# A helical minibinder for RNA binding motif protein 11, one substitution at a time

The starting design is a 71-residue minibinder that lays two helices against RNA binding motif protein 11 from Cyprinidae, the carp family. Every structure and outcome here comes from a computational model, so each is a plausible prediction that no experiment has checked.

The target, possibly a single domain of the protein: MYRDLDKTVLVGNIHSCVTEEILFELFLQAGPVDEVRIFRDGPQASYGCVYYKHAEAVPYAVELLNGIWLYGQPIKLQRKTGG

The starting binder: SKAMEMLRELLKEFKKFREKMRRVIEKILEEDFKKGSEKILLEGLREEKEENEKFWEKARKKFEEIIKVAQ

Folding the sequences together gives this model.
């Protein structure tokens, strides 16, 4: 499935107890969300992708949520903008 | 111009609202993490989503007003 890069937020440093439902509801604070996926790679902290409906939500989501502590550790947001 | 002043004030409201929302979300996440209940966390986030939607609706109406003034 191909997604627009300017509508995508990468989320790093996700605690293993964080569910896709929690991540979905958290990122809904910044705007309508099409989909959330969490990728769990062994003992390392999980990472995920948040696919917004509108590109305008991406910079707002970064300002609102980057570095916020979720289950005791700060999530790291990155824009997936071609680079 | 008057439209530019209105836009500047709207942007200040966005920044204030974003800062307030972040603090509310931080409290929800911190308190519910200590209690360990996913259900309570989700309920808190869903309630704050409604406030965010109300803010966005008001902001959209103000932006439409600014466009009319600029004409």
């Amino acid at each position: 499935m191909y997604r627009d890069l300017d509508k995508t937020v990468l989320v790093g440093n996700i605690h293993s107890c964080v569910t896709e439902e929690i991540l979905f509801e958290l990122f809904l604070q910044a705007g309508p969300v099409d989909e959330v996926r969490i990728f769990r790679d062994g003992p390392q902290a999980s990472y995920g992708c948040v696919y917004y409906k509108h590109a305008e939500a991406v910079p707002y989501a970064v300002e609102l949520l980057n570095g916020i502590w979720l289950y005791g550790q700060p999530i790291k947001l990155q824009r997936k903008t071609g680079g | 111009s008057k439209a530019m002043e209105m836009l500047r004030e709207l942007l200040k409201e966005f920044k204030k609202f974003r800062e307030k929302m972040r603090r509310v979300i931080e409290k929800i996440l911190e308190e519910d993490f200590k209690k360990g209940s996913e259900k309570i966390l989700l309920e808190g986030l869903r309630e704050e989503k409604e406030e965010n939607e109300k803010f966005w609706e008001k902001a959209r109406k103000k932006f439409e007003e600014i466009i009319k003034v600029a004409q």

The binder's first helix runs along the target from Y60 to G72, passing over the hydrophobic side chains of L64, I68 and L70. Its second helix mainly covers target residues T19 to Q29, which include the acidic E21 and E25. Each trial makes one substitution in the binder and compares the result with the parent, meaning the best design so far.

1. What happens with R46Y, in the second helix? The variant ranks lower than the parent and is set aside. Binder R46 forms salt bridges with target E21 and E25, which a neutral tyrosine cannot do. Losing that charge pairing is a likely cause, but the model cannot place this variant reliably, so the tyrosine's contacts are unknown.

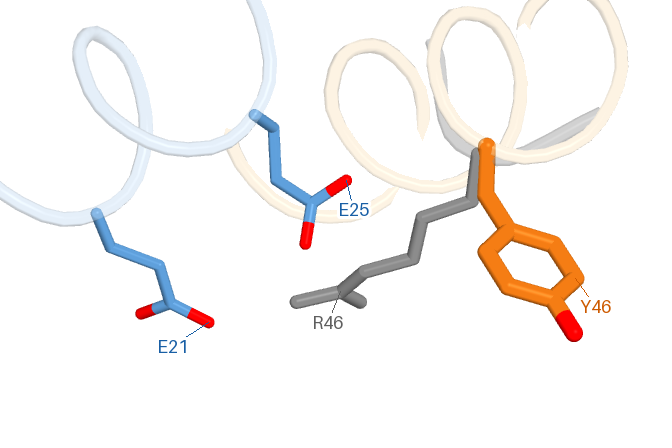
R46Y beside target E21 and E25, with the old side chain in gray, the new one in orange and target residues in blue. Each close-up shows one of several predicted models, with close polar atoms joined by dashes; the discussion ignores those that don't recur across predictions.

2. How does M21Q fare in the first helix? It is predicted to stabilize the complex greatly, and the variant becomes the parent. The methionine only grazes target Q29 and L64. Glutamine, similar in length but tipped with an amide, hydrogen bonds to target Y60 and the backbone of Q29 while resting against L64. These bonds probably turn a loose contact into an anchor, outweighing the hydrogen bond that binder N52 loses to the same target backbone.

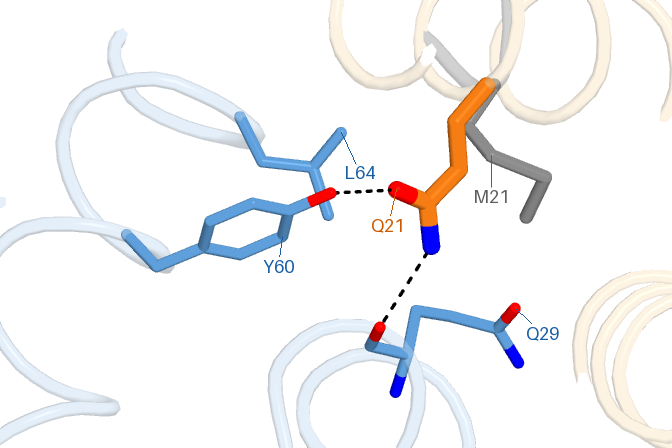
M21Q with target Q29, Y60 and L64.

3. What about Q21R at the same position? This ranks far lower, so the glutamine stays. Arginine keeps the bond to the backbone of target Q29, adds one to its side chain and lies against both Q29 and L64, but it loses the bond to Y60. The site seems to favor a compact, neutral group that links target Q29 with Y60, something neither methionine nor arginine does.

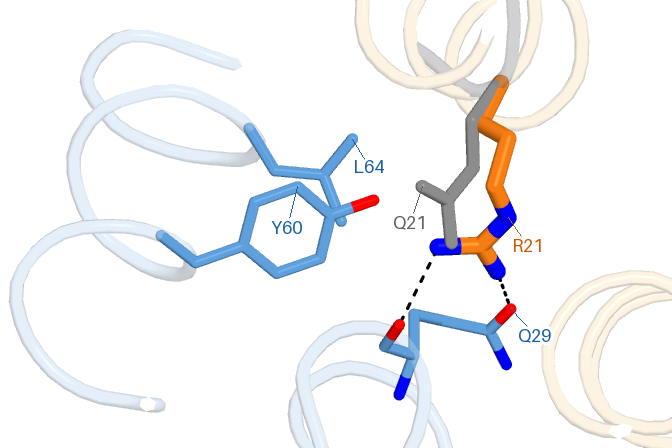
Q21R among target Q29, Y60 and L64.

4. Does F14I, earlier in the first helix, make a difference? It is predicted to be beneficial and is carried forward. The phenylalanine has no consistent contact with the target, and the isoleucine merely brushes target Y60. So faint a contact does not explain the gain, though a smaller hydrophobic side chain might fit better within the binder itself.

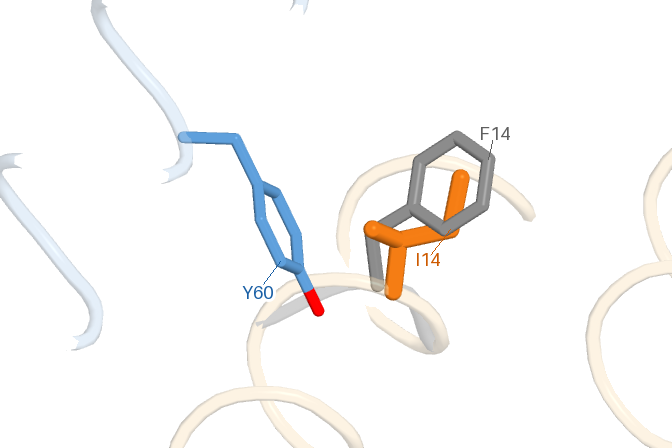
F14I near target Y60.

5. What does N52V do in the second helix? It is predicted to be neutral, and the parent keeps N52. In this parent the asparagine only skims target Q29, and valine does the same. With so little contact, exchanging a polar side chain for a hydrophobic one appears to matter little.

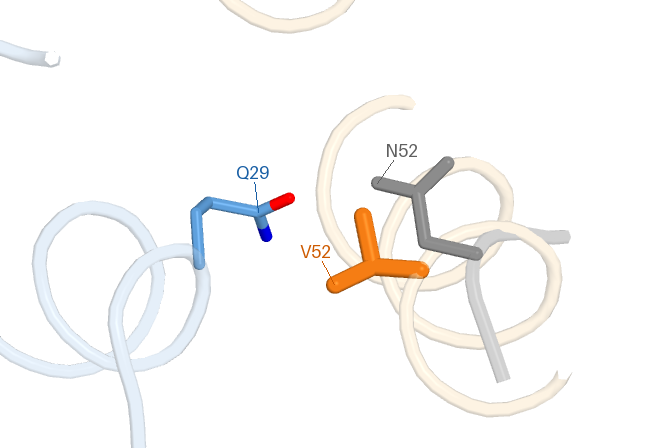
N52V next to target Q29.

6. How does R46M compare with the parent? The model predicts that it destabilizes the complex. Methionine still lies against target E25, but the arginine's salt bridges to E21 and E25 are gone. Two quite different uncharged replacements have now ranked lower, which suggests that this acidic patch calls for a positive charge.

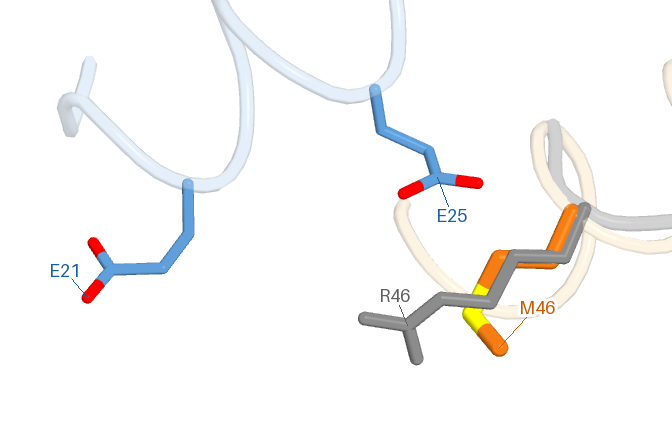
R46M with target E21 and E25.

7. Where does E48L, also in the second helix, rank? It comes out about level with the parent and is not kept. The glutamate hardly reaches target Q29, whereas leucine settles against it. The closer contact brings no predicted benefit, perhaps because a polar glutamine offers a leucine little hydrophobic surface.

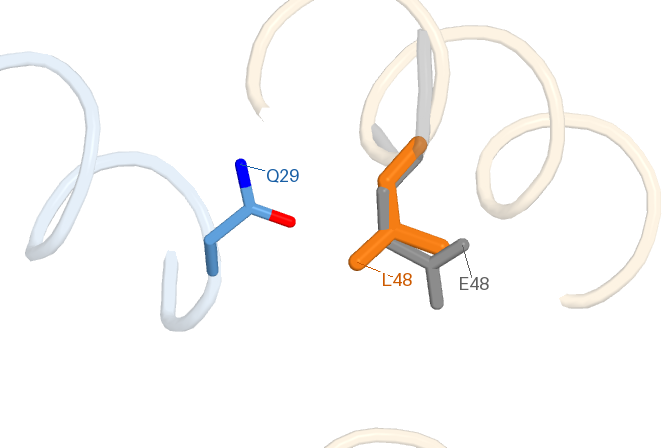
E48L beside target Q29.

8. What follows from E38Q, near the start of the second helix? The predicted effect is neutral, so E38 remains. Both side chains hydrogen bond to target T19 and rest on I22. Glutamine also removes a negative charge close to target E21, while binder L41 loses contact with target Y71. Either the repulsion costs little, or its relief is offset by that loss.

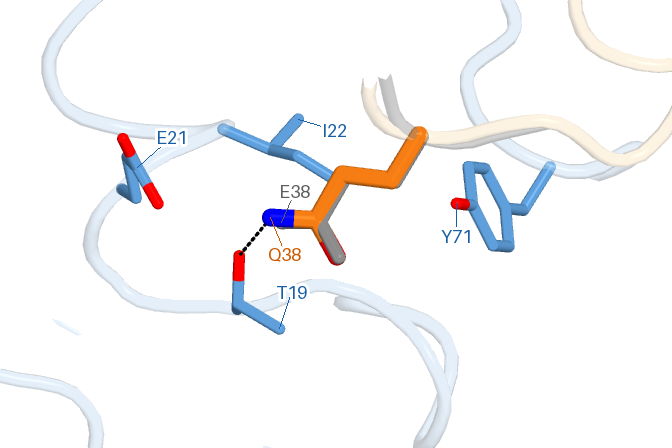
E38Q with target T19, E21, I22 and Y71.

9. Does K49Y, further along that helix, change the ranking? The variant ranks about the same, and the parent stands. Lysine and tyrosine both lean on target L28. The hydrocarbon stretch of the lysine apparently serves this contact as well as an aromatic ring does.

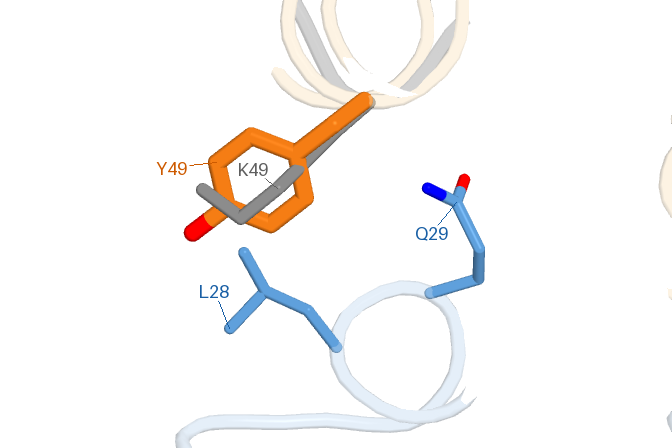
K49Y near target L28 and Q29.

10. What is the effect of L45Q in the second helix? It is predicted to be strongly deleterious. Binder L45 nestles against target E25 and L26, and its backbone hydrogen bonds to Q29. The variant has no dependable modelled position on the target, so its contacts cannot be compared. A reasonable inference is that a polar amide is poorly tolerated where leucine covers a hydrophobic spot.

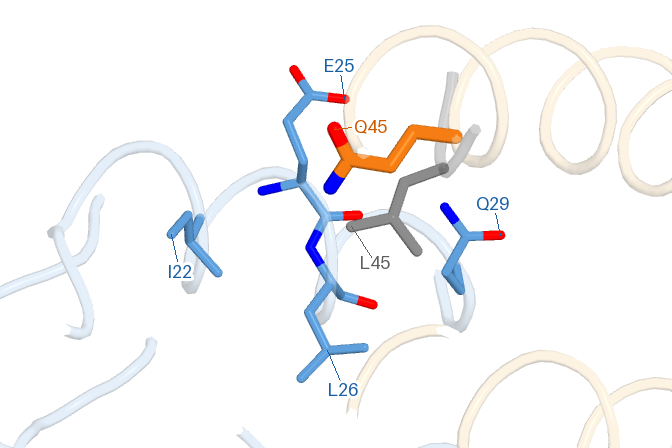
L45Q, overlaid on the parent's pose, with target I22, E25, L26 and Q29.

11. How does the first helix take R18Y? The variant ranks far lower. Arginine stretches across target Y60, E63 and L64. Tyrosine keeps the first two contacts and hydrogen bonds to E63, but no longer reaches L64. Elsewhere, binder N52 gains a hydrogen bond to target Q29, and binder L41 loses touch with target Y71. The lost packing, or the loss of a positive charge near target E63, may outweigh both new bonds.

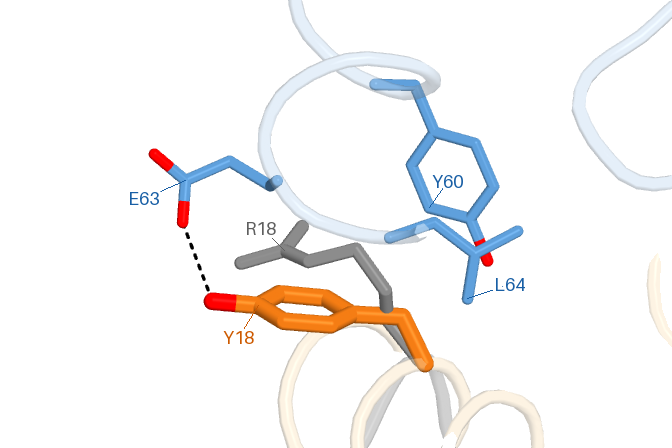
R18Y with target Y60, E63 and L64.

12. Back in the second helix, what does E48Q do? Predicted stability is essentially unchanged, and E48 is retained. Like glutamate, glutamine only grazes target Q29, although binder N52 gains a hydrogen bond to that residue. Acidic, amide and hydrophobic side chains all rank alike at binder position 48, as one would expect at the rim of an interface.

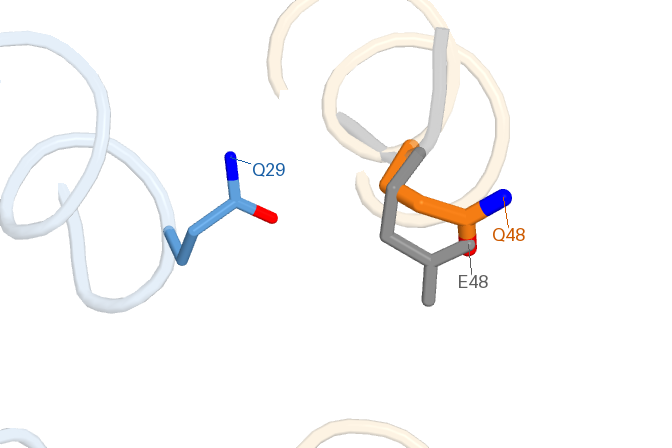
E48Q beside target Q29.

13. What comes of L29K in the first helix? It is predicted to destabilize the complex severely. Binder L29 sits on I68 and L70, two hydrophobic strand residues of the target. The model finds no trustworthy arrangement for the lysine variant, leaving its contacts uncertain. Pulling a charge out of water and onto such a surface is generally costly, and that is the likely problem.

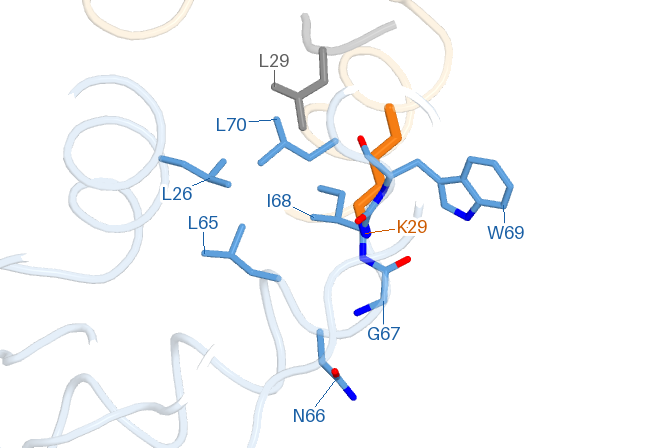
L29K, superimposed on the parent's pose, with target L26 and the stretch from L65 to L70.

14. And D32G, toward the end of the first helix? This variant ranks higher and becomes the parent. Neither aspartate nor glycine makes a lasting contact with the target, so any effect is presumably indirect. Binder L29 gains a contact with target L26, while binder L41 loses one with target Y71. Glycine usually weakens a helix, but here it may let the neighboring residues settle more closely onto the target.

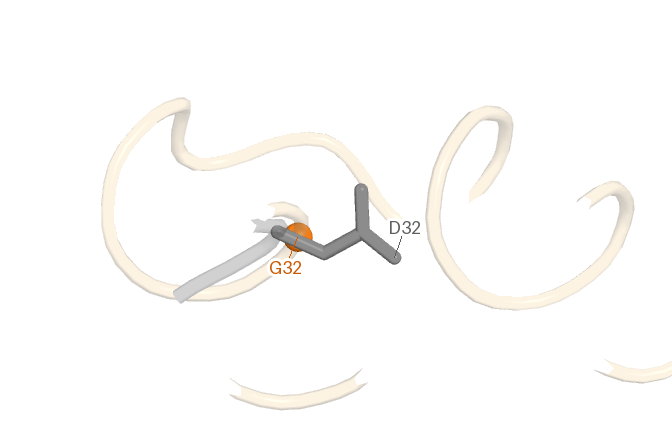
D32G, with no target residue near enough to be drawn.

15. How does the charge reversal K27E play out in the first helix? The prediction is deleterious. Neither side chain engages the target steadily, yet binder R18 loses its contacts with target E63 and L64, and binder W56 parts from target Y60. The new charge might disturb the binder's own helices or shift how they sit, but direct contacts do not explain the result.

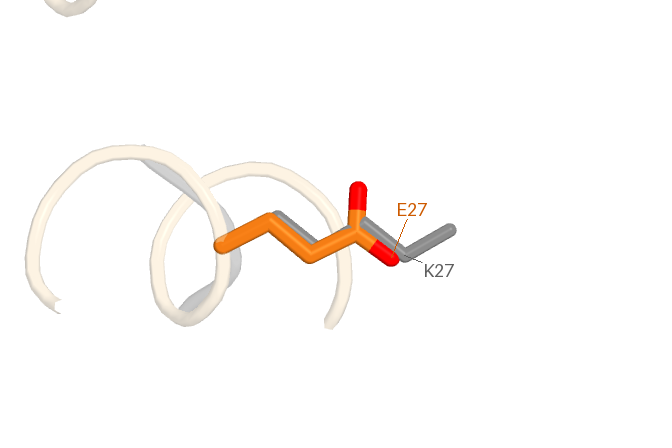
K27E, with no target residue within drawing range.

16. Does F17H, in the same helix, alter the outcome? It is predicted to be neutral and is not adopted. Phenylalanine and histidine each make only glancing contact with target Y60. The interface seems to depend little on which of these rings occupies the position.

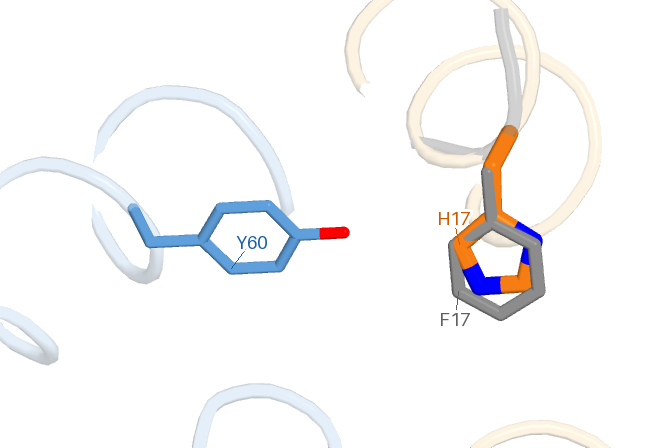
F17H near target Y60.

17. Where does R22L leave the design? It ranks lower than the parent. From the first helix, the arginine hydrogen bonds to the backbone of target L64 and N66 and lies against I68. Leucine preserves the I68 contact, but its side chain cannot form hydrogen bonds. Binder Q21 gains packing against target Y60 and binder K49 gains a salt bridge to target E25, apparently too little to replace the backbone bonds.

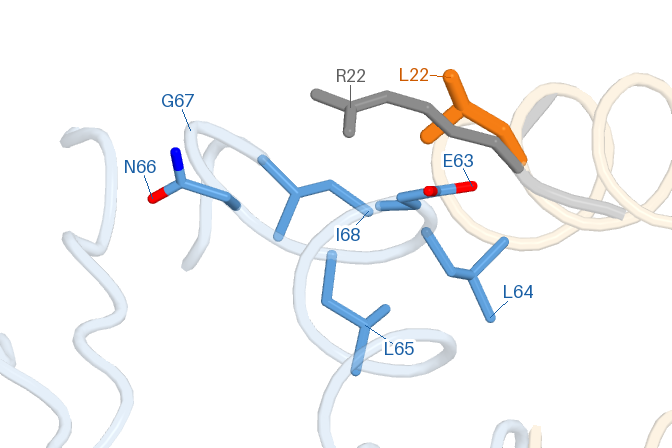
R22L with target residues E63 through I68.

18. What about I25L, an exchange of isomers in the first helix? It is predicted to destabilize the complex. Isoleucine touches target Q29, L64 and I68, while leucine reaches only the first two. Other contacts shift as well: binder R18 loses target E63 and L64, and binder W56 loses target Y60, though binder R22 and L41 pick up target L64 and Y71, respectively. With size and hydrophobicity nearly unchanged, the branching of the side chain is probably what counts.

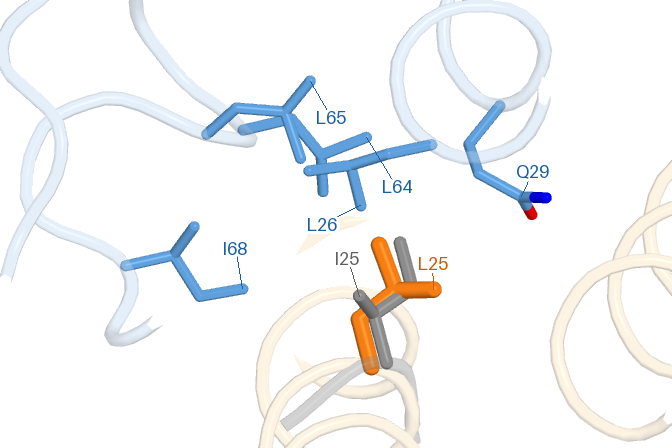
I25L among target L26, Q29, L64, L65 and I68.

19. How does L29E fare? The variant ranks far lower, and the leucine stays. In this parent, binder L29 contacts target L26, I68 and L70. Glutamate keeps L70 and picks up W69 but gives up the other two, and binder I25 also loses target I68. Since charges of both signs are predicted to be strongly deleterious here, the position most likely needs a hydrophobic side chain.

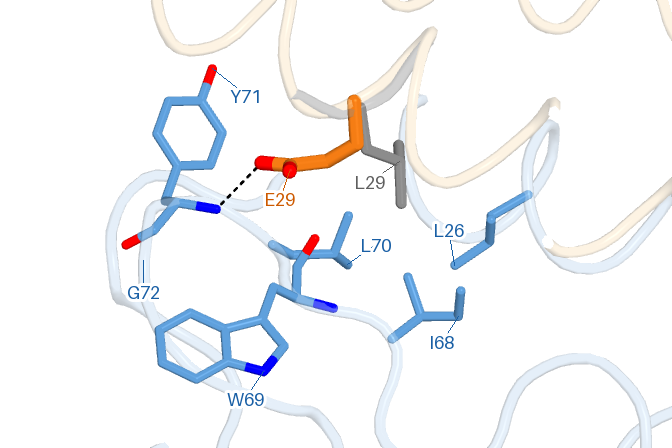
L29E with target L26 and residues I68 through G72.

The best design of the series carries F14I, M21Q and D32G. It ranks far higher than the start, and its interface is modelled with confidence.

Its sequence: SKAMEMLRELLKEIKKFREKQRRVIEKILEEGFKKGSEKILLEGLREEKEENEKFWEKARKKFEEIIKVAQ

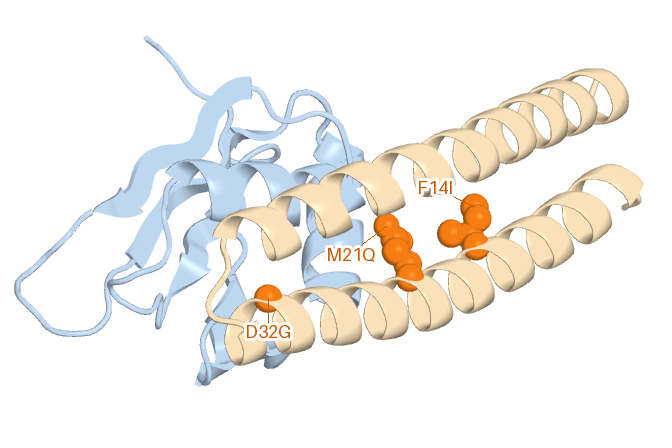
The whole final complex, with the target in pale blue, the binder in pale orange and the side chains that differ from the start as orange spheres.

The predictions favor a binder with a hydrophobic center: leucine at position 29 against target L26, I68 and L70, leucine at 45 against target E25 and L26, and isoleucine at 25 reaching target Q29, L64 and I68. Around that center they favor well-matched polar side chains. Binder Q21 links target Y60 with the backbone of Q29, binder R22 bonds to the target backbone at L64 and N66, binder R18 spans target Y60, E63 and L64, and binder R46 pairs with target E21 and E25.

Isoleucine at binder position 14 and glycine at 32 are also preferred, for less certain reasons, while positions 17, 38, 48, 49 and 52 tolerate the substitutions tried. The predictions argue against a charge at binder position 29, a polar side chain at 45, arginine at 21, leucine at 25 and glutamate at 27, and against trading the arginines at 18, 22 and 46 for the uncharged residues tested.